Binder mutations on an Hymenobacter hydrolase: an antibody Fv worked through design by design

Target, a hydrolase from Hymenobacter lapidiphilus (possibly one domain of it): MTPNRHGNYPCPCCGFYTLETPPDNTFDICPVCFWEDDGVQLGNPTYAGGANMLSLEQARQHFAQHGSCEPGMQPHVRRPLADELPD
Starting binder, an antibody Fv with heavy (H:) and light (L:) chains: VH: EVKLEESGGGLVQPGGSMKLSCVASGFNFSSSYMNWVRQSPEKGLEWVAEILSKSMGSGTHYAESVKGRFTISRDDSKSSVYLQMNNLRPEDTGIYYCTRGGKLGLGYWGQGTLVTVSA VL: DIVLTQSPASLAVSLGQRATISCRASESVTEEGVSLLNWFQQKPGQPPKLLIYSASNLQSGVPARFSGSGSGTDFSLNIHPMEEDDIAMYFCQQSKNFRPTFGGGTKLEIK

The predicted pose of the binder on its target:
Amino acid sequence: MTPNRHGNYPCPCCGFYTLETPPDNTFDICPVCFWEDDGVQLGNPTYAGGANMLSLEQARQHFAQHGSCEPGMQPHVRRPLADELPD
Amino acid sequence: EVKLEESGGGLVQPGGSMKLSCVASGFNFSSSYMNWVRQSPEKGLEWVAEILSKSMGSGTHYAESVKGRFTISRDDSKSSVYLQMNNLRPEDTGIYYCTRGGKLGLGYWGQGTLVTVSA
Amino acid sequence: DIVLTQSPASLAVSLGQRATISCRASESVTEEGVSLLNWFQQKPGQPPKLLIYSASNLQSGVPARFSGSGSGTDFSLNIHPMEEDDIAMYFCQQSKNFRPTFGGGTKLEIK
Repeated sequence: MTPNRHGNYPCPCCGFYTLETPPDNTFDICPVCFWEDDGVQLGNPTYAGGANMLSLEQARQHFAQHGSCEPGMQPHVRRPLADELPD
Repeated sequence: EVKLEESGGGLVQPGGSMKLSCVASGFNFSSSYMNWVRQSPEKGLEWVAEILSKSMGSGTHYAESVKGRFTISRDDSKSSVYLQMNNLRPEDTGIYYCTRGGKLGLGYWGQGTLVTVSA
Repeated sequence: DIVLTQSPASLAVSLGQRATISCRASESVTEEGVSLLNWFQQKPGQPPKLLIYSASNLQSGVPARFSGSGSGTDFSLNIHPMEEDDIAMYFCQQSKNFRPTFGGGTKLEIK
């Protein structure tokens, strides 16, 4: 997994470079979509009910439609910052 | 392994001040939301304050019962969260837990530090 | 704030039998089909431990004899079969609008 020029790694859900380390069961929460890094859900993208209620596949779809990984998270998310964009 | 260790509790007179500390390890502290929750026999478990992650500007939120008297803060270089408590009242007596926030709510808790506010 | 009312306040259950604890919210804690209602266990001298999140999901490491159900305003925690290790206080907690509140607790004992 390749970081952007700022040393940030892409969130598995939204794709913005919000993570300080590779997503590898870190439990870091993406500030753009609110996805929590759960290695079981990352390795099994259809698995719901880990740290995130929705599966990774479902969360990607929800983000595309509503701007967060899951229902009810919109008040705690934000637009990506300049250093969180791909190169 | 997630570890949260609170300190700074003790006996204080009404109207006094106290600062609690919590040192965290086993997770990326700067990307985490942190909380204080207190517990007393009279009121049970009460959420007290939240501080958002560094990337969210470390914004703060408070329970109405402590707003204006308590201040939550964080030092990401020390993986620490703090609770400055001013103008303490007997009703603030309890065990204060540091918790890591997240989508599981308050899933990781420290052992707690006792605060006793008594004349 | 959303008030959570637990019942009963105290419950004694024989080993091997079923324990059921109820939690009622003063308003719905379900948002877009997701129930923001959790269950915690607290043993003497210990912090609360998360058992169930989002009404029905078992936290990692929690035995399958624990289960949760409900939606909207009415929720239940079920323990079957009851074991000695389950003697504890149990709390429900909601996190709607990121303003958590807790139920008053239920003391669970062996009959």

Binder residues carry the prefix H: or L:, and target residues are called target residues. Numbering runs sequentially along each chain shown, so it is not a standard antibody scheme. Every structure and every outcome here is computed; nothing has been measured at the bench.

The site mixes greasy and charged surface. Target F34, M53, P71 and M73 offer hydrophobic contact, target H62, H66 and H76 add imidazole rings, and target E20, D28, E36 and E70 supply acidic groups. In the starting model, CDR-H1 lies near target D28 and F34, CDR-H2 near target P31 and R78, and CDR-H3 near target F34, E36 and E70. The light chain covers target M53 and P71.

1. Explain what H:K103Y with L:S54Y does to the binding of the binder. Result: It impairs binding, by prediction, and the starting design remains the best design so far. H:K103, in CDR-H3, forms a salt bridge with target E70, hydrogen-bonds target N52 and lies against target F34. L:S54, in CDR-L2, touches target M53. The model finds no reliable placement for either tyrosine. Tyrosine has no positive charge to offer target E70, which may contribute, but the two mutations are not separated.

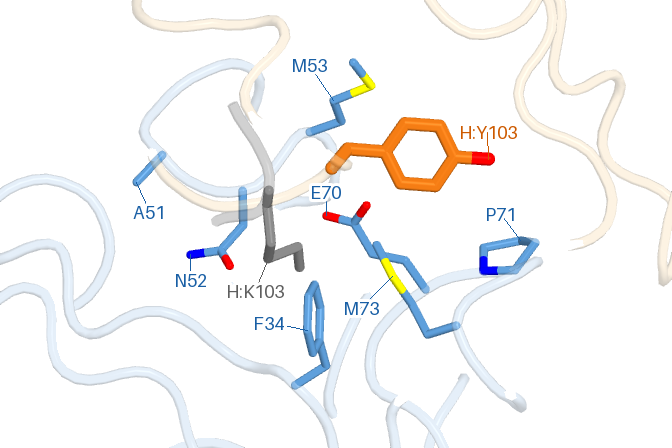
H:K103Y in close-up, with the old side chain gray, the new one orange and target residues such as F34, N52 and E70 blue. In every panel, a dashed line is a polar contact in that particular model; a bond that most other predictions lack is treated as absent in the text.

2. Does combining H:Y33S, H:R100M, L:E31Q and L:E32Y make the binder–target association less stable? Result: Yes, the predicted association becomes less stable, and the best design so far is kept. H:Y33 (CDR-H1) lies against target F34 and hydrogen-bonds the backbone of target H76. H:R100 (CDR-H3) pairs with target E36 and hydrogen-bonds the backbone of target F27. In CDR-L1, L:E32 rests on target P71, while L:E31 has only slight contact there. No new side chain is placed with confidence. Serine lacks an aromatic ring and methionine lacks a charge, so either loss could matter; the set cannot say which.

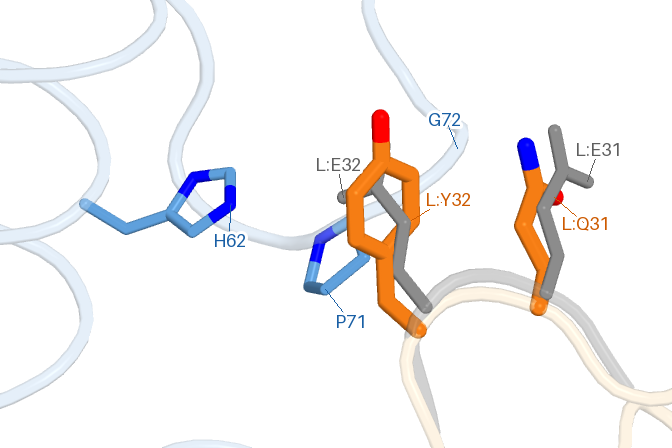
L:E32Y and L:E31Q laid onto the earlier design's pose, near target H62, P71 and G72.

3. Answer with up, down, or flat: how does the H:N28D, H:S55T variant affect binding? Result: Down, by prediction; the best design so far does not change. H:N28, in CDR-H1, hydrogen-bonds target D28. H:S55, in CDR-H2, touches target P31, and its backbone hydrogen-bonds target R78. Neither replacement has a trustworthy pose. Aspartate at H:28 would bring a negative charge towards the like-charged target D28, a plausible cost, though H:S55T may share the blame.

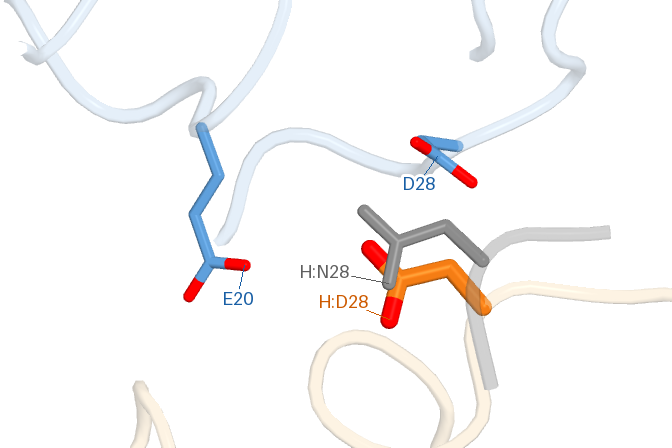
H:N28D in close-up, with target E20 and D28.

4. Does the H:S30K, H:L52R variant represent an improvement in binding to the target? Result: Yes, a predicted improvement, and this becomes the best design so far. H:S30 (CDR-H1) has no steady contact, whereas H:K30 forms a salt bridge with target E20. H:L52 (CDR-H2) only grazes target H76, whereas H:R52 hydrogen-bonds it. Both mutations add polar reach where little was happening, which may explain the gain, but their shares are unknown.

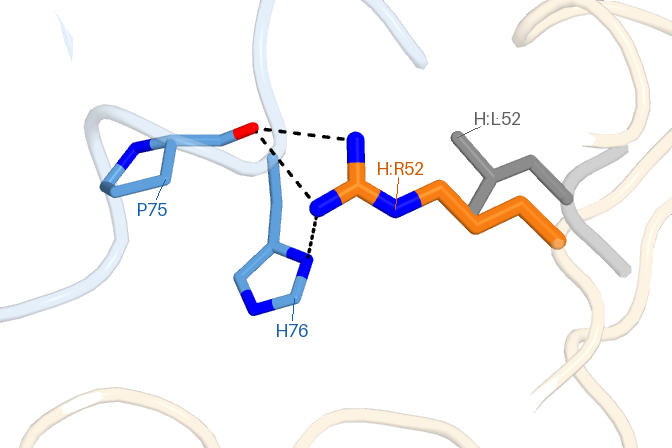
H:L52R in close-up, with target P75 and H76.

5. Could H:G101L, H:K103P, H:L104K and L:S35N together cost the binder some of its grip on the target? Result: No, the predicted grip tightens by a large margin, and the set is carried forward. In CDR-H3, H:L101 now covers target F34 and H76, where glycine made no steady contact. H:P103 gives up the salt bridge with target E70 and the hydrogen bond to target N52, but still touches target F34, E36 and N52. H:K104 hydrogen-bonds the backbone of target G50, where leucine only touched target A51. L:N35 (CDR-L1), like the serine before it, makes no steady contact. Added hydrophobic cover from H:L101 may help, but no mutation can be credited alone.

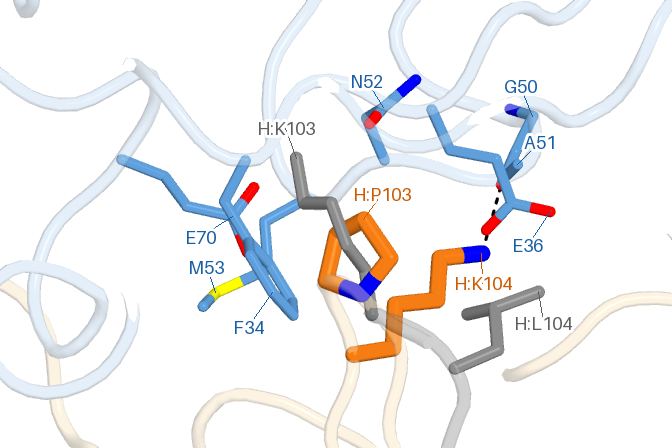
H:K103P and H:L104K in close-up, with target residues including F34, G50, N52 and E70.

6. Explain what H:S31I with H:S55Y does to the binding of the binder. Result: It impairs binding, by prediction, and the best design so far stands. H:S31 (CDR-H1) hydrogen-bonds the backbone of target I29; H:I31 only makes contact with target D28 and I29. H:Y55 (CDR-H2) keeps its contact with target P31 and its backbone hydrogen bond to target R78, and adds a hydrogen bond to target E20. Isoleucine cannot replace the serine's hydrogen bond, a possible cause, but the contacts gained at H:55 leave the result only partly explained.

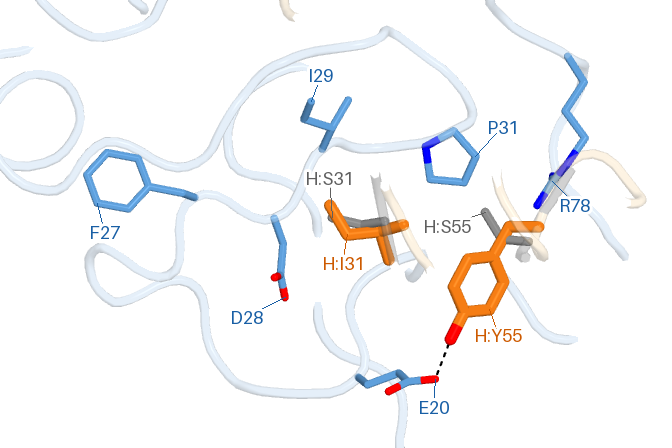
H:S31I and H:S55Y in close-up, with target residues including E20, D28, I29, P31 and R78.

7. Does H:R52L with H:P103L make the binder–target association less stable? Result: Yes, the association is predicted to become much less stable; the best design so far stays. H:R52 (CDR-H2) hydrogen-bonds the backbone of target P75, and H:L52 merely brushes target H76. H:L103 (CDR-H3) actually touches more of the target than proline did, reaching C69, E70 and M73 while leaving E36. Leucine's lack of a polar group at H:52 may hurt. The larger contact at H:103 does not explain the drop.

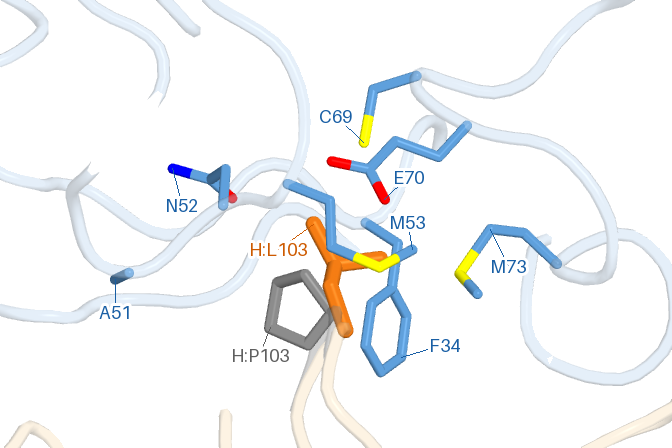
H:P103L in close-up, with target residues including F34, N52, C69, E70 and M73.

8. Answer with up, down, or flat: how does the H:Y33D, H:E50D, H:P103R, L:Y53D variant affect binding? Result: Down, by prediction, with no change to the best design so far. H:Y33 loses its contact with target F34 and H76 on becoming aspartate. H:E50 (CDR-H2) had only marginal contact with target H76, and H:D50 has none. L:Y53, a framework residue, leaves target M53. H:R103 does gain a salt bridge with target E70, yet the set still falls. Swapping aromatic rings for small charged groups beside hydrophobic residues is a likely factor.

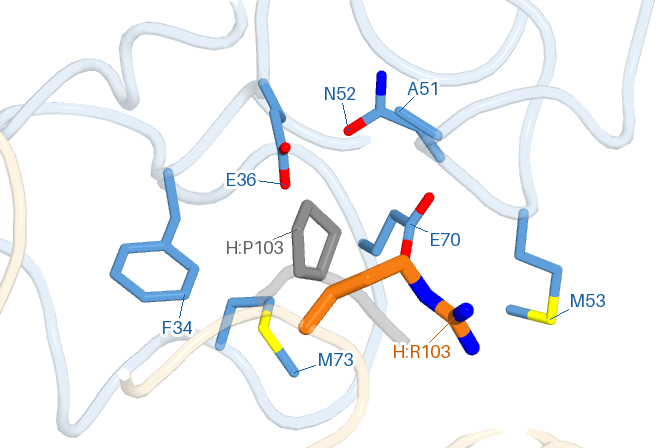
H:P103R in close-up, with target residues including F34, E36, N52 and E70.

9. Does the H:Y33F, L:E32Y variant represent an improvement in binding to the target? Result: Yes, a predicted improvement, and it becomes the best design so far. H:F33 stays against target F34 and H76 but loses the hydrogen bond to the backbone of target H76. L:Y32 exchanges glutamate's hydrogen bond with target H62 for contact with that residue, while still touching target H66 and P71. Aromatic surface suits these neighbors, which may outweigh the lost hydrogen bonds; the two mutations remain unseparated.

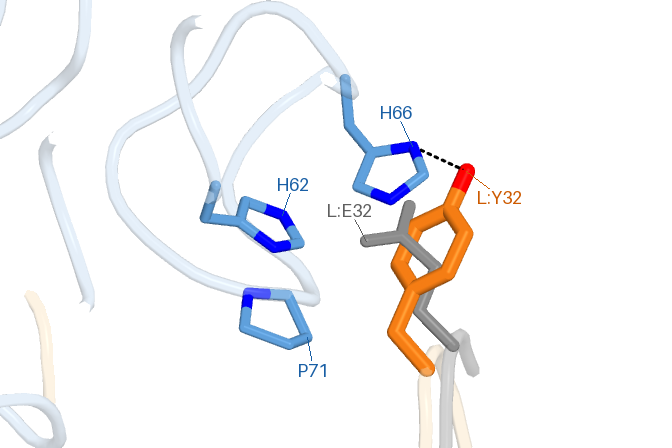
L:E32Y in close-up, with target H62, H66 and P71.

10. Could H:F33S with L:Y32T cost the binder some of its grip on the target? Result: Yes, the predicted grip loosens greatly, and the best design so far is retained. H:S33 has no steady contact, so target F34 and H76 lose their aromatic partner. L:T32 hydrogen-bonds target H62 and keeps target H66, but leaves target P71. Two aromatic rings become small polar side chains, and the lost hydrophobic surface probably matters.

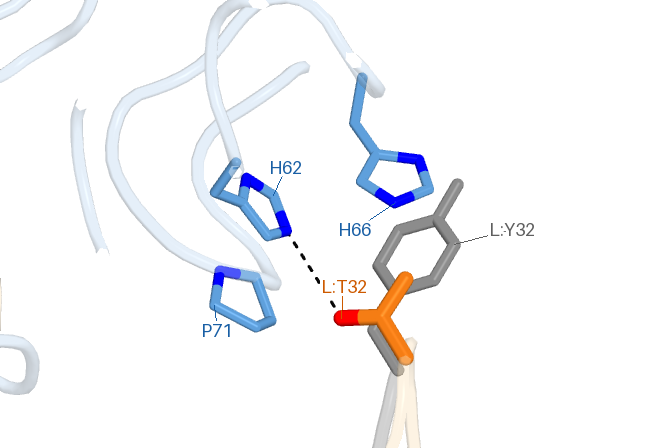
L:Y32T in close-up, with target H62, H66 and P71.

11. Explain what H:M56F, H:R100Y, L:L36I and L:F98W together do to the binding of the binder. Result: They impair binding severely, by prediction, and the best design so far survives. H:Y100 loses both the salt bridge with target E36 and the hydrogen bond to the backbone of target F27. H:F56 (CDR-H2) keeps target P31, V77 and R78 and adds H76. L:I36 (CDR-L1) drops target M53 but holds P71, and L:W98 (CDR-L3) gains firmer contact with target P75. The lost positive charge at H:100 is the plainest candidate, though not an isolated one.

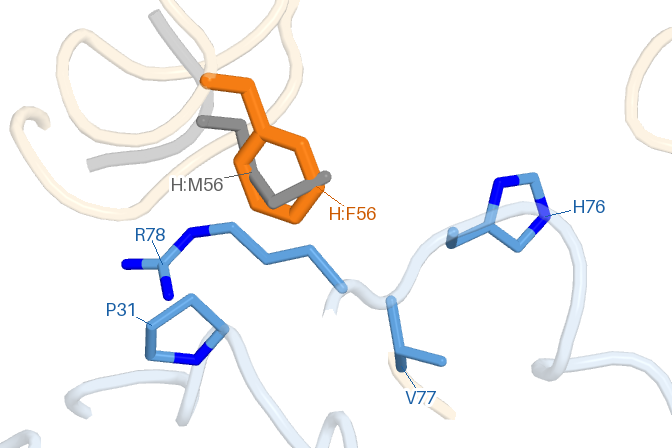
H:M56F in close-up, with target P31, H76, V77 and R78.

12. Does H:F33V with L:K96Y make the binder–target association less stable? Result: Yes, the predicted association becomes far less stable, so the best design so far stays. H:V33 still touches target F34 but no longer reaches H76. H:M56 shifts from target V77 and R78 towards F34, and H:K104 loses its hydrogen bond to the backbone of target G49. L:K96 (CDR-L3) had only faint contact with target G72, and L:Y96 has none that lasts. Valine is smaller than phenylalanine and not aromatic, which may leave target H76 poorly covered.

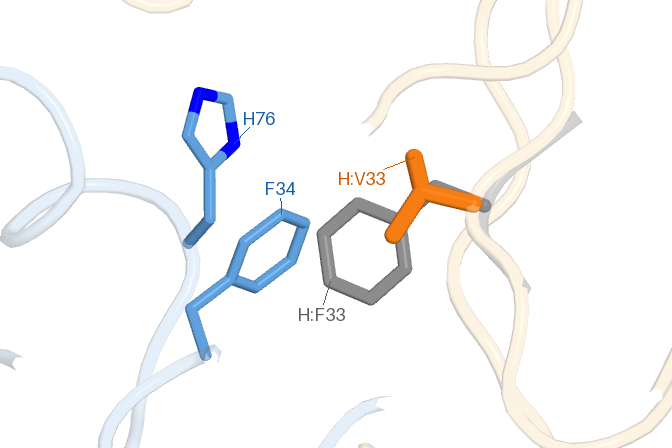
H:F33V in close-up, with target F34 and H76.

13. Answer with up, down, or flat: how does the H:N28R, H:L101P, H:G102I, L:Y53E variant affect binding? Result: Down, and by a large predicted margin; the best design so far is unchanged. Before mutation, H:N28 hydrogen-bonds target D28, H:L101 covers target F34 and H76, H:G102 (CDR-H3) makes faint contact with its surroundings, and L:Y53 touches target M53. None of the four new residues has a dependable pose, so the contacts cannot explain the fall. Arginine's charge opposite target D28 is evidently not enough to rescue the set.

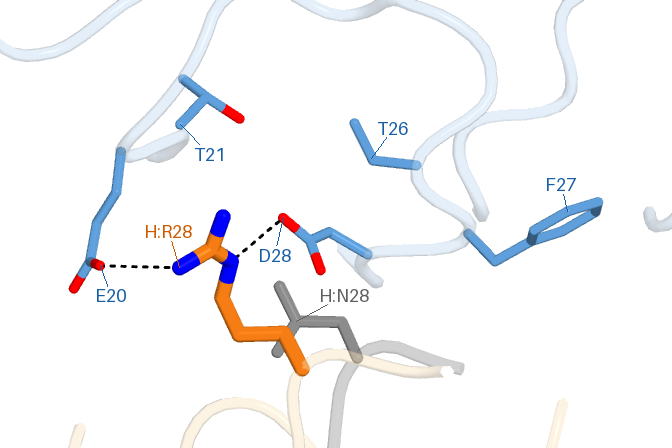
H:N28R in close-up, with target residues including E20, T26 and D28.

14. Does the L:V34Y, L:N97K variant represent an improvement in binding to the target? Result: No; predicted binding is neither better nor worse, and the best design so far stays. L:V34 (CDR-L1) touches target M53 and P71, while L:Y34 touches target L54 and P71. L:N97 (CDR-L3) has no steady contact before or after becoming lysine. Other residues, H:K104 and L:S54, take up contact with target M53, which may balance the exchange.

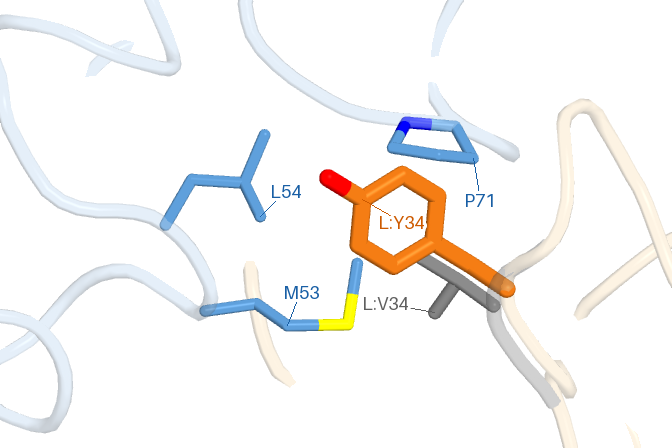
L:V34Y in close-up, with target M53, L54 and P71.

15. Could H:L101G, H:P103K, H:K104I and L:Y32D together cost the binder some of its grip on the target? Result: Yes, the predicted grip loosens greatly, and the best design so far holds. The whole pose shifts. H:G101 gives up target F34 and H76. H:K103 regains the salt bridge with target E70 and a hydrogen bond to target N52, but H:I104 loses the hydrogen bonds to the backbones of target G49 and G50. L:D32 hydrogen-bonds target H62 and leaves H66. Lost hydrophobic cover at H:101 and lost polarity at H:104 may both count.

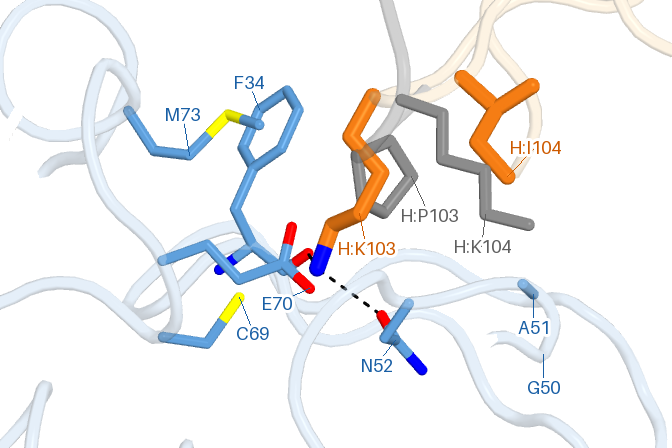
H:P103K and H:K104I in close-up, with target residues including F34, G50, N52 and E70.

16. Explain what H:N28T with H:S55G does to the binding of the binder. Result: It leaves predicted binding about unchanged, and the best design so far is not replaced. H:T28 still touches target D28, but its hydrogen bond moves to the backbone of target T26. H:G55 loses contact with target P31 yet keeps its backbone hydrogen bond to target R78. Threonine, like asparagine, is polar and uncharged, which may be why it is tolerated.

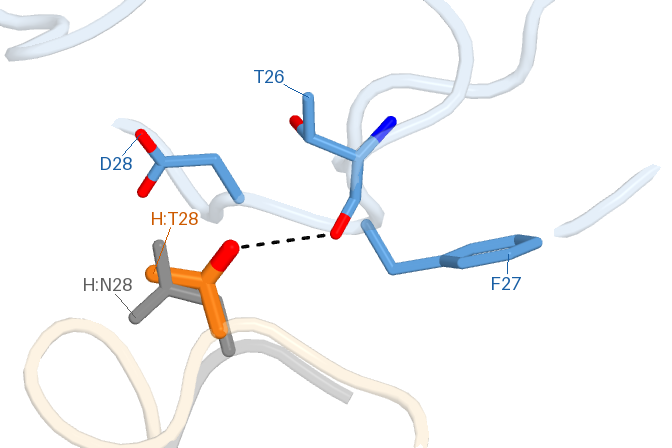
H:N28T in close-up, with target T26, F27 and D28.

17. Does combining H:F33Y, H:P103K, H:K104L and L:Y32E make the binder–target association less stable? Result: Yes, the association is predicted to become much less stable, and the best design so far remains. All four positions return to their starting residues. H:Y33 keeps target F34 and hydrogen-bonds target H76. H:K103 hydrogen-bonds target N52 and touches E70, but H:L104 has only weak contact near target G50 and M53. L:E32 hydrogen-bonds target H62 and loses H66. Leucine cannot supply the lysine's hydrogen bonds at H:104, one likely loss among several changes.

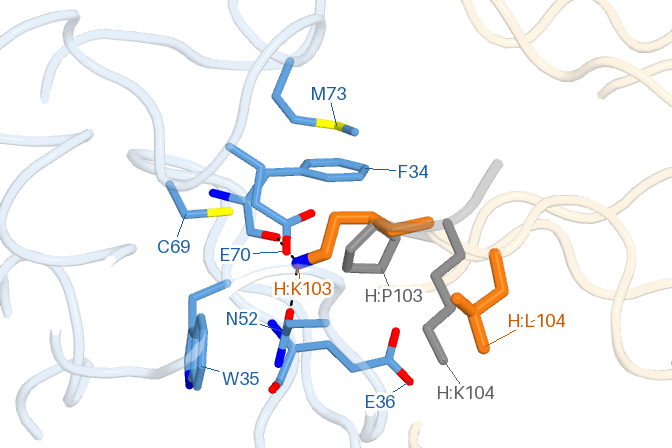
H:P103K and H:K104L in close-up, with target residues including F34, E36, N52 and E70.

18. Answer with up, down, or flat: how does the H:N28T, L:K96Y variant affect binding? Result: Flat, by prediction, so the best design so far stays. H:T28 again touches target D28 and hydrogen-bonds the backbone of target T26. L:Y96, like L:K96, only skims target G72. With so little contact at L:96 either way, a flat result is unsurprising. It also suggests that H:F33V, rather than L:K96Y, accounts for most of the fall when those two are combined.

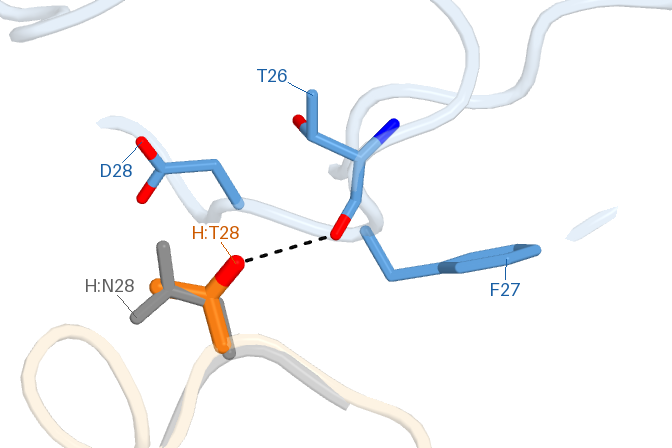
H:N28T in close-up, with target T26, F27 and D28.

The overall best is the design reached with H:Y33F and L:E32Y. It also carries H:S30K, H:L52R, H:G101L, H:K103P, H:L104K and L:S35N, and is predicted to bind far better than the start.

Final binder: VH: EVKLEESGGGLVQPGGSMKLSCVASGFNFKSSFMNWVRQSPEKGLEWVAEIRSKSMGSGTHYAESVKGRFTISRDDSKSSVYLQMNNLRPEDTGIYYCTRLGPKGLGYWGQGTLVTVSA VL: DIVLTQSPASLAVSLGQRATISCRASESVTEYGVNLLNWFQQKPGQPPKLLIYSASNLQSGVPARFSGSGSGTDFSLNIHPMEEDDIAMYFCQQSKNFRPTFGGGTKLEIK

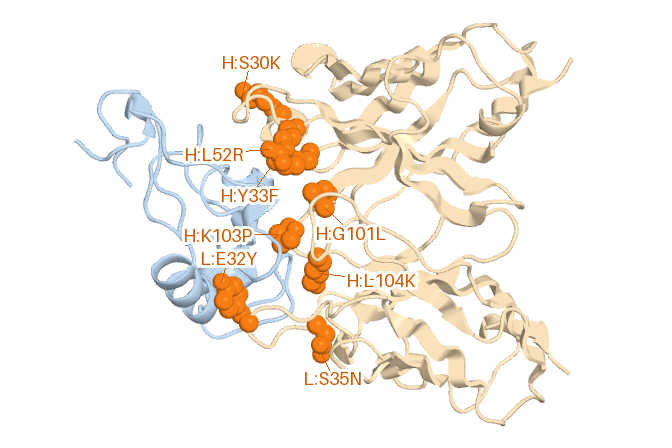
The whole final complex, with the target pale blue, the binder pale orange and the side chains that differ from the start shown as orange spheres.

What this target wants from a binder

Every design here changes at least two residues, so these lessons are what the predictions favor, not proven rules. They favor an aromatic ring at H:33, against target F34 and H76: phenylalanine sits in the best design, while serine, aspartate and valine all appear in designs that fall. They favor tyrosine at L:32, beside target H62, H66 and P71; threonine, aspartate and glutamate each hydrogen-bond target H62 there, yet come with large predicted losses.

Charge helps where it has a partner. The predictions favor keeping arginine at H:100 for target E36, and lysine at H:30 for target E20. At H:52, arginine reaches the backbone of target P75, and leucine accompanies a large loss. In CDR-H3, leucine at H:101, proline at H:103 and lysine at H:104 work as a group. Lysine, arginine or leucine at H:103 touches target E70 but never comes with a gain over proline.

Some positions are forgiving. H:28 accepts asparagine or threonine, whereas aspartate and arginine appear only in falling designs. H:55 seems to accept glycine, L:34 tyrosine and L:96 tyrosine. The main things to avoid are small or charged residues in place of the ring at H:33, loss of the positive charge at H:100, and judging a mutation by its number of contacts alone.